The target was the ribosomal processing cysteine protease Prp from Bacillota.

Target sequence: MITANFNYQNNKVESFEISGHAFAGEPGEDLVCAAVSAVTFGLTNSIINLDESELSIKMEDGYLLVENLPSSDACQTLIYGMITSLQTIEEDQFKYLTVIENK

Starting nanobody (VHH), numbered sequentially rather than by an antibody scheme: EVQLVESGGGLVQPGRSLTLSCAASGFTFRDYLMGWYRQAPGKQRELVALIAGSGTLYADSVKGRFTISRDNAKNSIYLQMNSLRPEDTALYYCAKSKNLRDFYDNEEALYWGQGTQVTVSS

Computed backbone of the complex, before any changes:
Amino acid sequence: MITANFNYQNNKVESFEISGHAFAGEPGEDLVCAAVSAVTFGLTNSIINLDESELSIKMEDGYLLVENLPSSDACQTLIYGMITSLQTIEEDQFKYLTVIENK
Amino acid sequence: EVQLVESGGGLVQPGRSLTLSCAASGFTFRDYLMGWYRQAPGKQRELVALIAGSGTLYADSVKGRFTISRDNAKNSIYLQMNSLRPEDTALYYCAKSKNLRDFYDNEEALYWGQGTQVTVSS
Repeated sequence: MITANFNYQNNKVESFEISGHAFAGEPGEDLVCAAVSAVTFGLTNSIINLDESELSIKMEDGYLLVENLPSSDACQTLIYGMITSLQTIEEDQFKYLTVIENK
Repeated sequence: EVQLVESGGGLVQPGRSLTLSCAASGFTFRDYLMGWYRQAPGKQRELVALIAGSGTLYADSVKGRFTISRDNAKNSIYLQMNSLRPEDTALYYCAKSKNLRDFYDNEEALYWGQGTQVTVSS
């Protein structure tokens, strides 16, 4: 199970966390991991490339945490794209991915 | 020709400070993520700090003591190491990539410098 947590403050996403400590050997799991990885790392790279603030990033096996996200429209649009993409995956792959928004 | 040249290593006493430098050439420096790795004897190489533009990442073991910085005009990154401990003793490497994921789980795709030795001992 992959969990994607998005934490809001003042109606803006200030941090997000991607985690998955145990994976079952279910059919389609490799595809879900690849899709989630592509979306999260690709859009995190895009947010980094905005070069707007000093992001705090933590990376471990099966884990990515990004904090201090800028409140700018550009950054929040990229995060919205990430959330929407993950929710699209979750719709078909609910056994392997859960997206949580903490408002 | 791509080059990453680390410097600034040496022998220091615990609690002291040291600044490492990495001079880069042969590529469009501002387009790349840059990082510092270290390898202690008998251990695997580990990410110490990463910088892209102004965004940074630090290993938990160095957070609050080490600061990575970047000067695009000089094509260089720096590692300010404060409050050094014997466990910080290692060969320190500069690394580059355009992809954050390479620092996450694809370290063999990184381009590496030759390293500079830091030894912290009484």

Every structure and outcome here reflects a computed view of the interface, and none was measured at the bench.

When G53R was applied to CDR2 of the binder, predicted binding weakened sharply. G53 had only grazed target D51, and the arginine candidate could not be placed reliably on the target, so the contacts did not explain the loss. The starting design remained the incumbent.

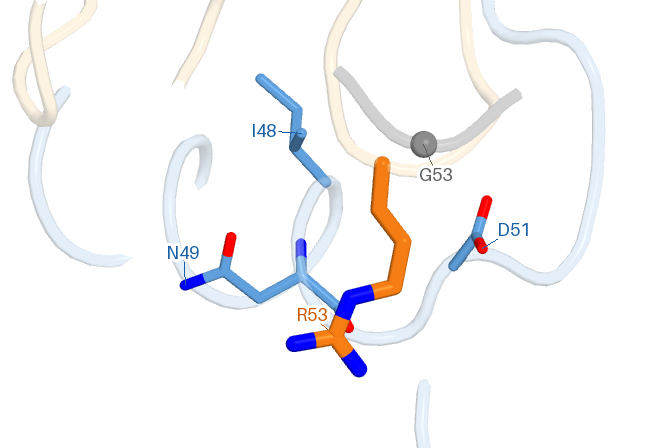
G53R overlaid on the earlier pose, with the old residue in gray, the new one in orange and target I48, N49 and D51 in blue. Dashes in these pictures mark polar contacts in a single prediction; the text follows the consensus of the predictions, so the two can differ.

T56L, also in CDR2, was expected to raise affinity greatly, and this candidate became the incumbent. Both residues made backbone hydrogen bonds with target strand residues L55 and I57, but leucine also rested against target E54. Its larger nonpolar side chain probably helped cover the paired backbones. Elsewhere, binder S54 gained contact with target S53, and binder Y104 gained contact with target F23 and D61 while losing its hydrogen bond to target Y63.

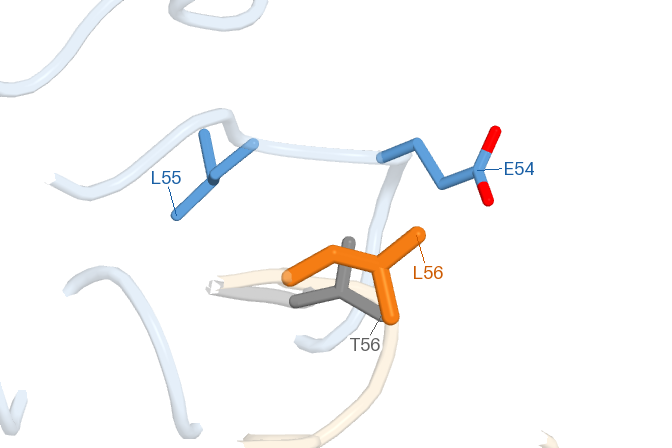
T56L beside target E54 and L55.

The predicted outcome of Y104I, in CDR3, was a large loss of binding. The tyrosine had lain against target F23, F41, M59, E60 and D61 and hydrogen-bonded to the backbone of target E60 and G62. Isoleucine gave no dependable pose, plausibly because it offered neither a broad ring nor a hydroxyl.

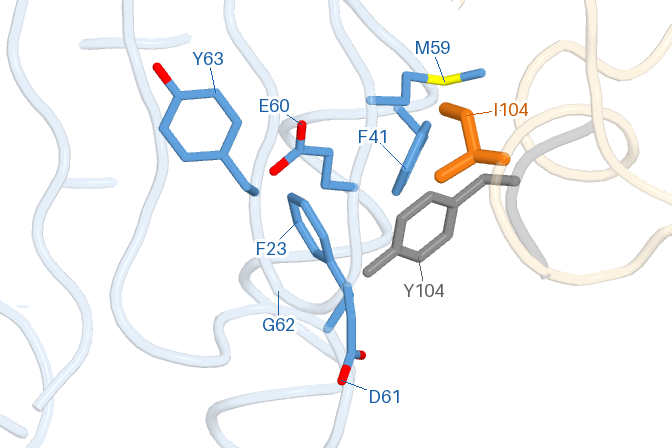
Y104I overlaid on the earlier pose, among target F23, F41 and M59 through Y63.

With K98F, in CDR3, modeled binding came out far weaker than for the incumbent. The backbone hydrogen bond to target N45 survived, but the ring found no new partner, and binder Y104 lost contact with target D61. These small changes did not account for so large a drop.

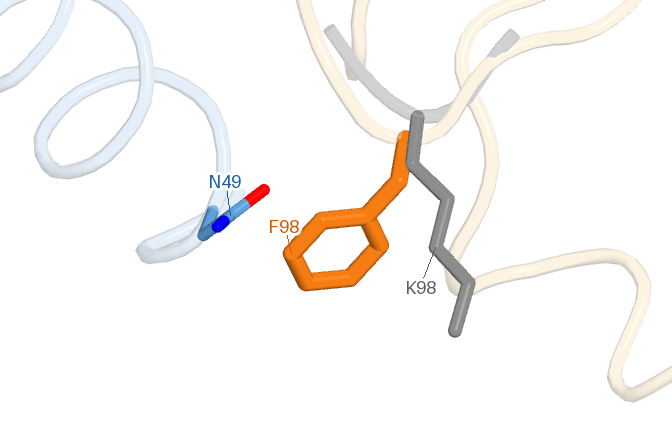
K98F near target N49.

Modeling suggested that, upon Y104V, the binder lost much of its affinity. The tyrosine's contacts around target F41 and M59 gave way to an uncertain placement. As with isoleucine, a small branched hydrocarbon seemed unable to serve a site that offered both aromatic neighbors and polar backbone groups.

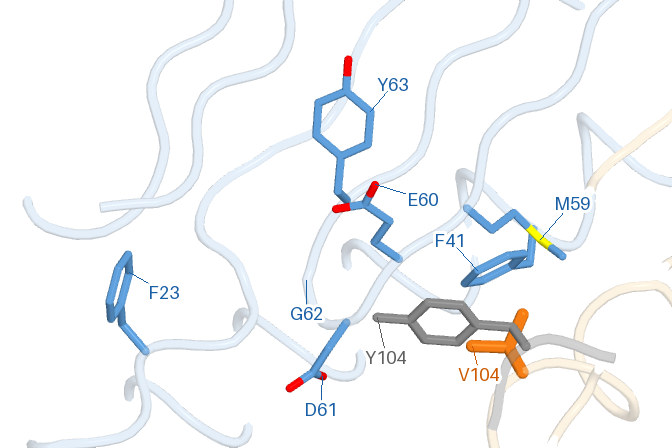
Y104V among target F23, F41 and M59 through Y63.

With S54Y made in CDR2, binding was predicted to be much poorer. Serine had hydrogen-bonded to target D51 through both backbone and side chain and had touched target S53. No reliable pose emerged for tyrosine, whose ring may have been too bulky so close to this target loop.

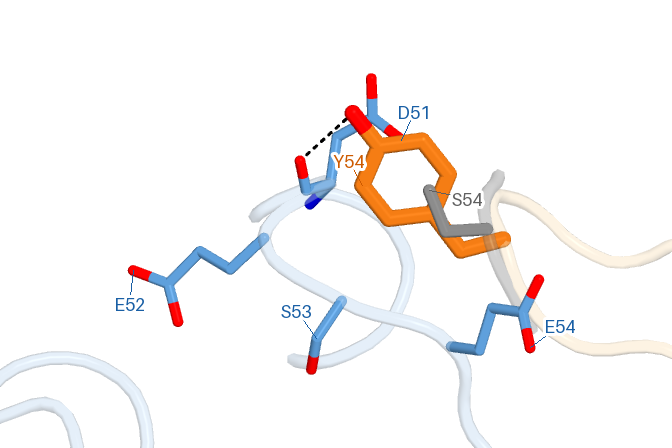
S54Y beside target D51, E52, S53 and E54.

When L56N was applied, the computed interaction weakened greatly. Asparagine kept the backbone pairing with target L55 but lost both the pairing with target I57 and leucine's contact with target E54. A polar side chain appeared less able to support this stretch of CDR2 along the target strand, and the incumbent kept L56.

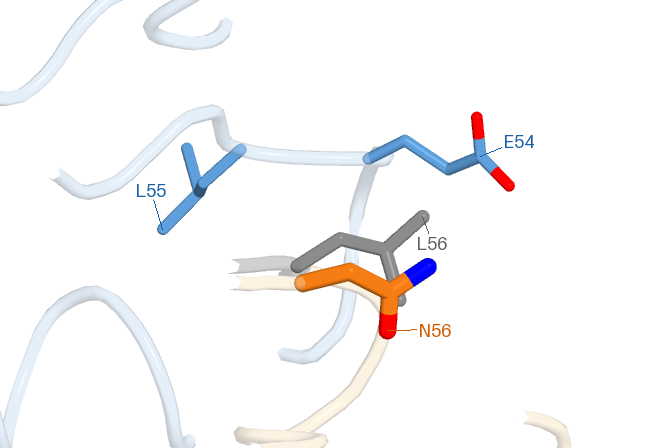
L56N beside target E54 and L55.

G55M, in CDR2 of the binder, was expected to lower affinity severely. Glycine had only brushed target L55, and the methionine candidate had no trustworthy placement. The loop may have depended on glycine's small size or backbone freedom more than on any direct contact.

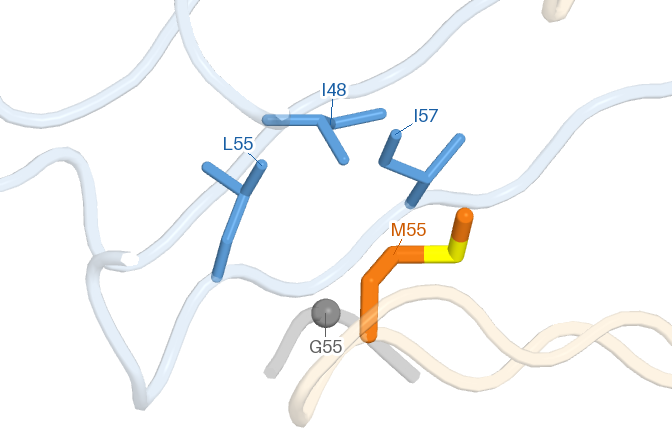
G55M near target I48, L55 and I57.

The predicted outcome of G53K was a gain in binding, and the substitution was carried forward. Where glycine had scarcely reached target I48 and D51, lysine lay against D51. Binder L56 shifted its packing from target E54 to L55 and binder L100 reached target I57, while binder A52 and S54 lost contact with target I48 and S53, respectively. A positive charge suits an acidic loop, but arginine's poor showing suggested that lysine's slimmer shape also mattered.

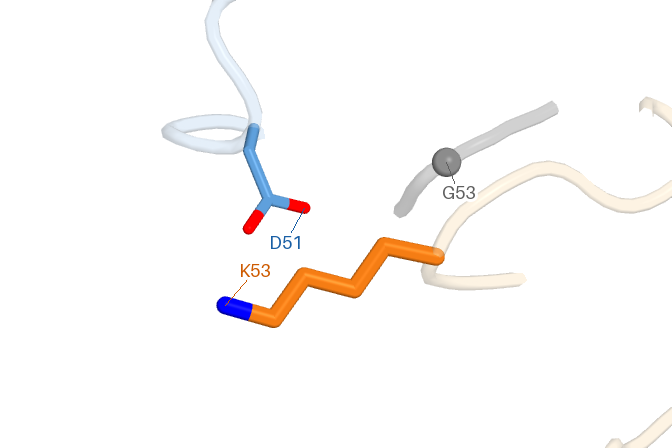
G53K beside target D51.

With L33I, in CDR1, modeled binding came out stronger, making this candidate the new incumbent. Leucine had only skimmed target I48, whereas isoleucine sat against it, perhaps because branching nearer the backbone fitted the helix surface better. Binder A52 regained contact with target I48, binder S54 formed a backbone hydrogen bond to it, and binder K53 reached target N49. Binder L56 no longer rested on target L55.

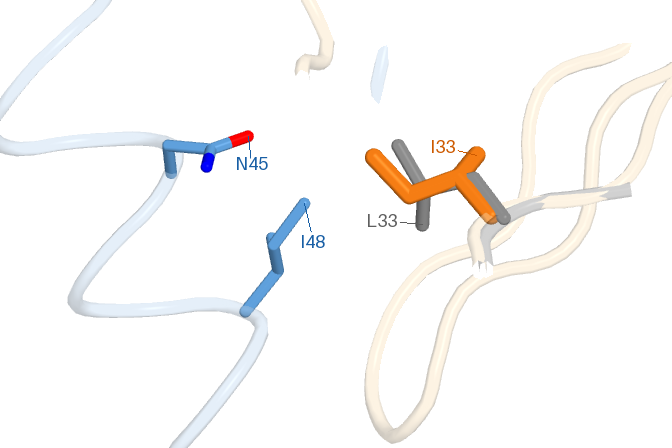
L33I beside target N45 and I48.

Modeling suggested that, upon L56T, the binder lost a great deal of affinity. Returning to threonine preserved the backbone bonds with target L55 and I57 but removed the contact with target E54. Binder I33, K53 and S54 also lost contacts at target I48 and N49, which implied that leucine helped seat the neighboring residues too.

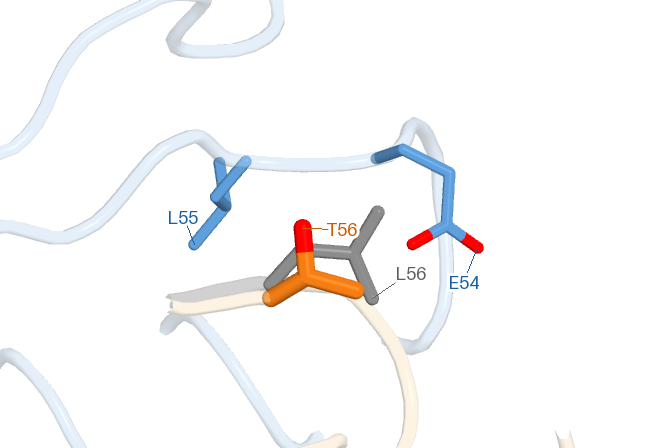
L56T beside target E54 and L55.

Once K53G was made, binding was expected to be far poorer. Lysine's contacts with target N49 and D51 gave way to a glancing approach to target I48 and D51. Binder S54 gained a backbone hydrogen bond to target D51, but both it and binder I33 lost their hold on target I48. Lysine thus seemed to help position the binder at the end of the target helix.

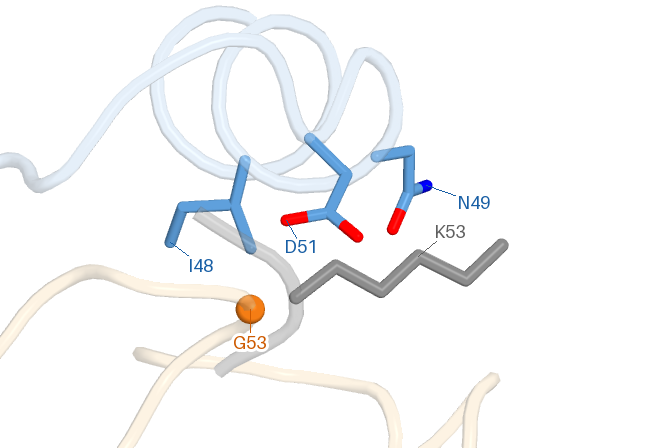
K53G near target I48, N49 and D51.

When S54Y was applied again, now alongside I33 and K53, predicted binding weakened sharply. Tyrosine kept the contacts with target I48 and leaned on target E52, but lost serine's hydrogen bonds to the backbone of target D51, E52 and L55. Binder K53, L100 and Y104 each lost contact as well. Both attempts pointed to a tight site suited to a small hydrogen-bonding residue.

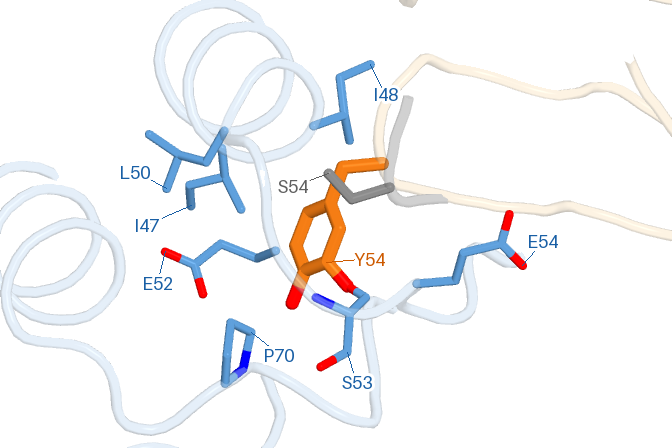
S54Y among target I47, I48, L50, E52, S53, E54 and P70.

G55Q in the binder was expected to lower affinity substantially. Glycine had hardly met target L55 and I57, whereas glutamine pressed against target I48 and L55 and hydrogen-bonded to the backbone of target S53. However, binder I33 and A52 lost target I48, and binder K53 lost target N49. Together with the methionine result, this suggested that a long side chain here disturbed more useful contacts than it made.

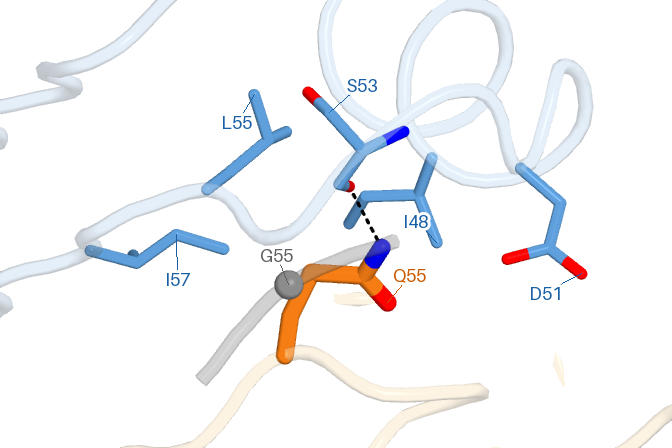
G55Q among target I48, D51, S53, L55 and I57.

The computed outcome of F103I, in CDR3, was a large loss of binding. Isoleucine settled against target M59, which phenylalanine had only grazed, and binder R101 gained a hydrogen bond to target S37. Binder K98, however, lost its backbone bond to target N45. An unfavorable shift of CDR3 was possible, though the contacts left the cause unclear.

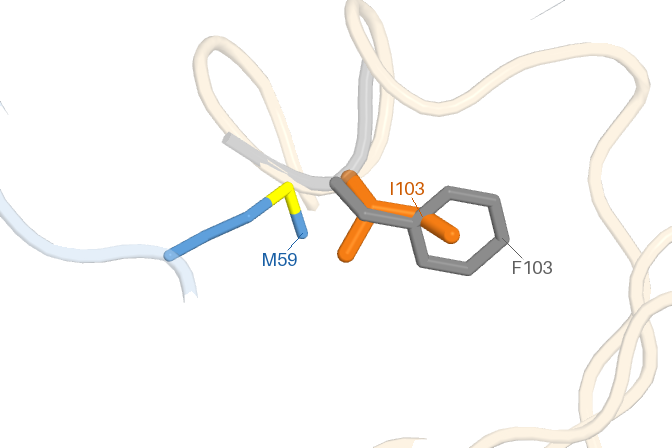
F103I beside target M59.

With D105F, also in CDR3, predicted binding came out much weaker than for the incumbent. Aspartate had been at the edge of contact with target F23, and phenylalanine lay against it with no contacts lost elsewhere. The contacts did not explain this result.

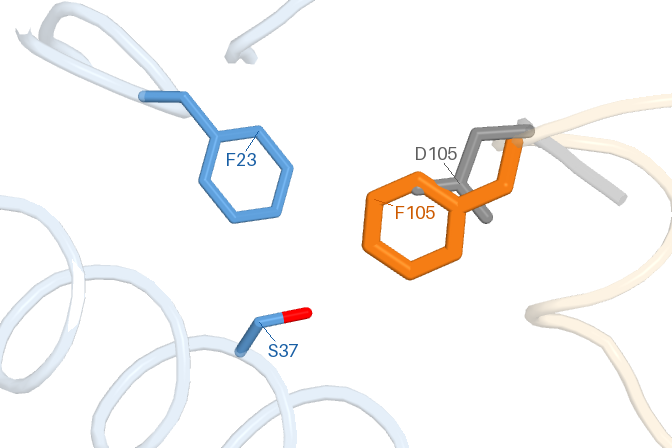
D105F near target F23 and S37.

Modeling suggested that, upon L100P in CDR3, the binder's affinity fell steeply. Leucine had nestled among target F41, T44, I57 and M59, with its backbone hydrogen-bonded to target N45. The proline candidate had no reliable pose. Proline is shorter, constrains the loop and lacks a backbone NH, any of which could have contributed.

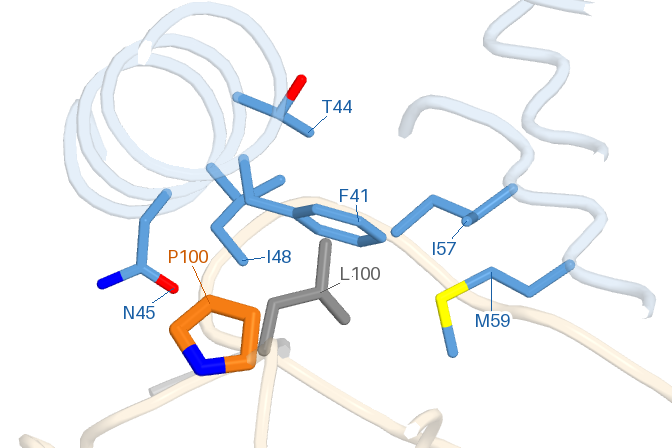
L100P overlaid on the earlier pose, among target F41, T44, N45, I48, I57 and M59.

With L100D made, binding was predicted to be far poorer, and the incumbent stood. Aspartate yielded no dependable placement, presumably because burying a charge where leucine had met target F41, I57 and M59 was costly. Like proline, it could not supply leucine's nonpolar reach.

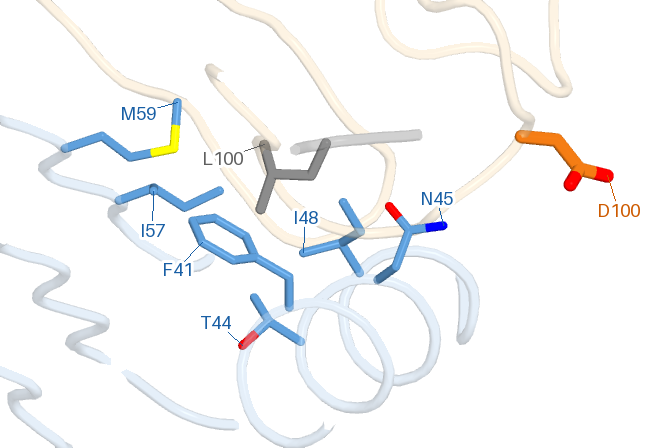
L100D overlaid on the earlier pose, among target F41, T44, N45, I48, I57 and M59.

The best design overall was L33I/G53K/T56L, which had a confidently modeled interface and was predicted to bind far better than the start.

Final sequence: EVQLVESGGGLVQPGRSLTLSCAASGFTFRDYIMGWYRQAPGKQRELVALIAKSGLLYADSVKGRFTISRDNAKNSIYLQMNSLRPEDTALYYCAKSKNLRDFYDNEEALYWGQGTQVTVSS

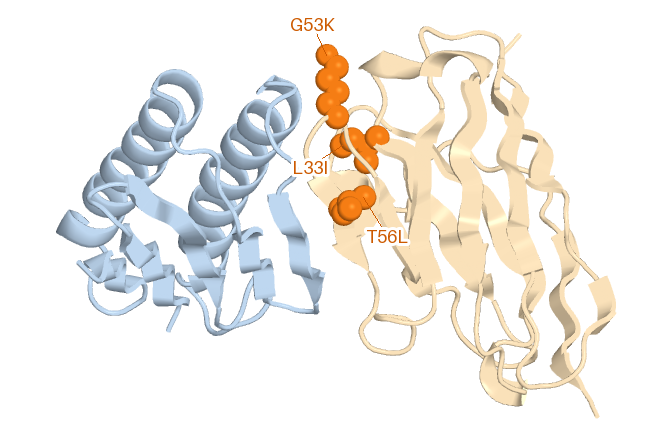
The final complex, with the target in pale blue, the binder in pale orange and the side chains of L33I/G53K/T56L as orange spheres.

The predictions favored a binder whose CDR3 covered the nonpolar surface around target F41 and M59, with leucine at position 100 and tyrosine at 104, the latter also bonding to the target backbone. Along the target strand, they favored CDR2 backbone pairing with target L55 and I57, supported by leucine at binder position 56. Binder L57 lay along the same strand and binder D60 formed a salt bridge with target K58, although neither was varied. Around target I48 through D51, the preferred binder residues were a branched nonpolar isoleucine at 33, a slender lysine at 53, a small polar serine at 54 and glycine at 55.

On the binder, the predictions disfavored arginine or glycine at 53, a bulky ring at 54, long side chains at 55, small polar ones at 56, proline or aspartate at 100, and small aliphatic residues at 104. They also favored leaving K98, F103 and D105 in place. A new contact was not enough by itself, since G55Q, F103I and D105F all added contact and were still predicted to bind far more weakly.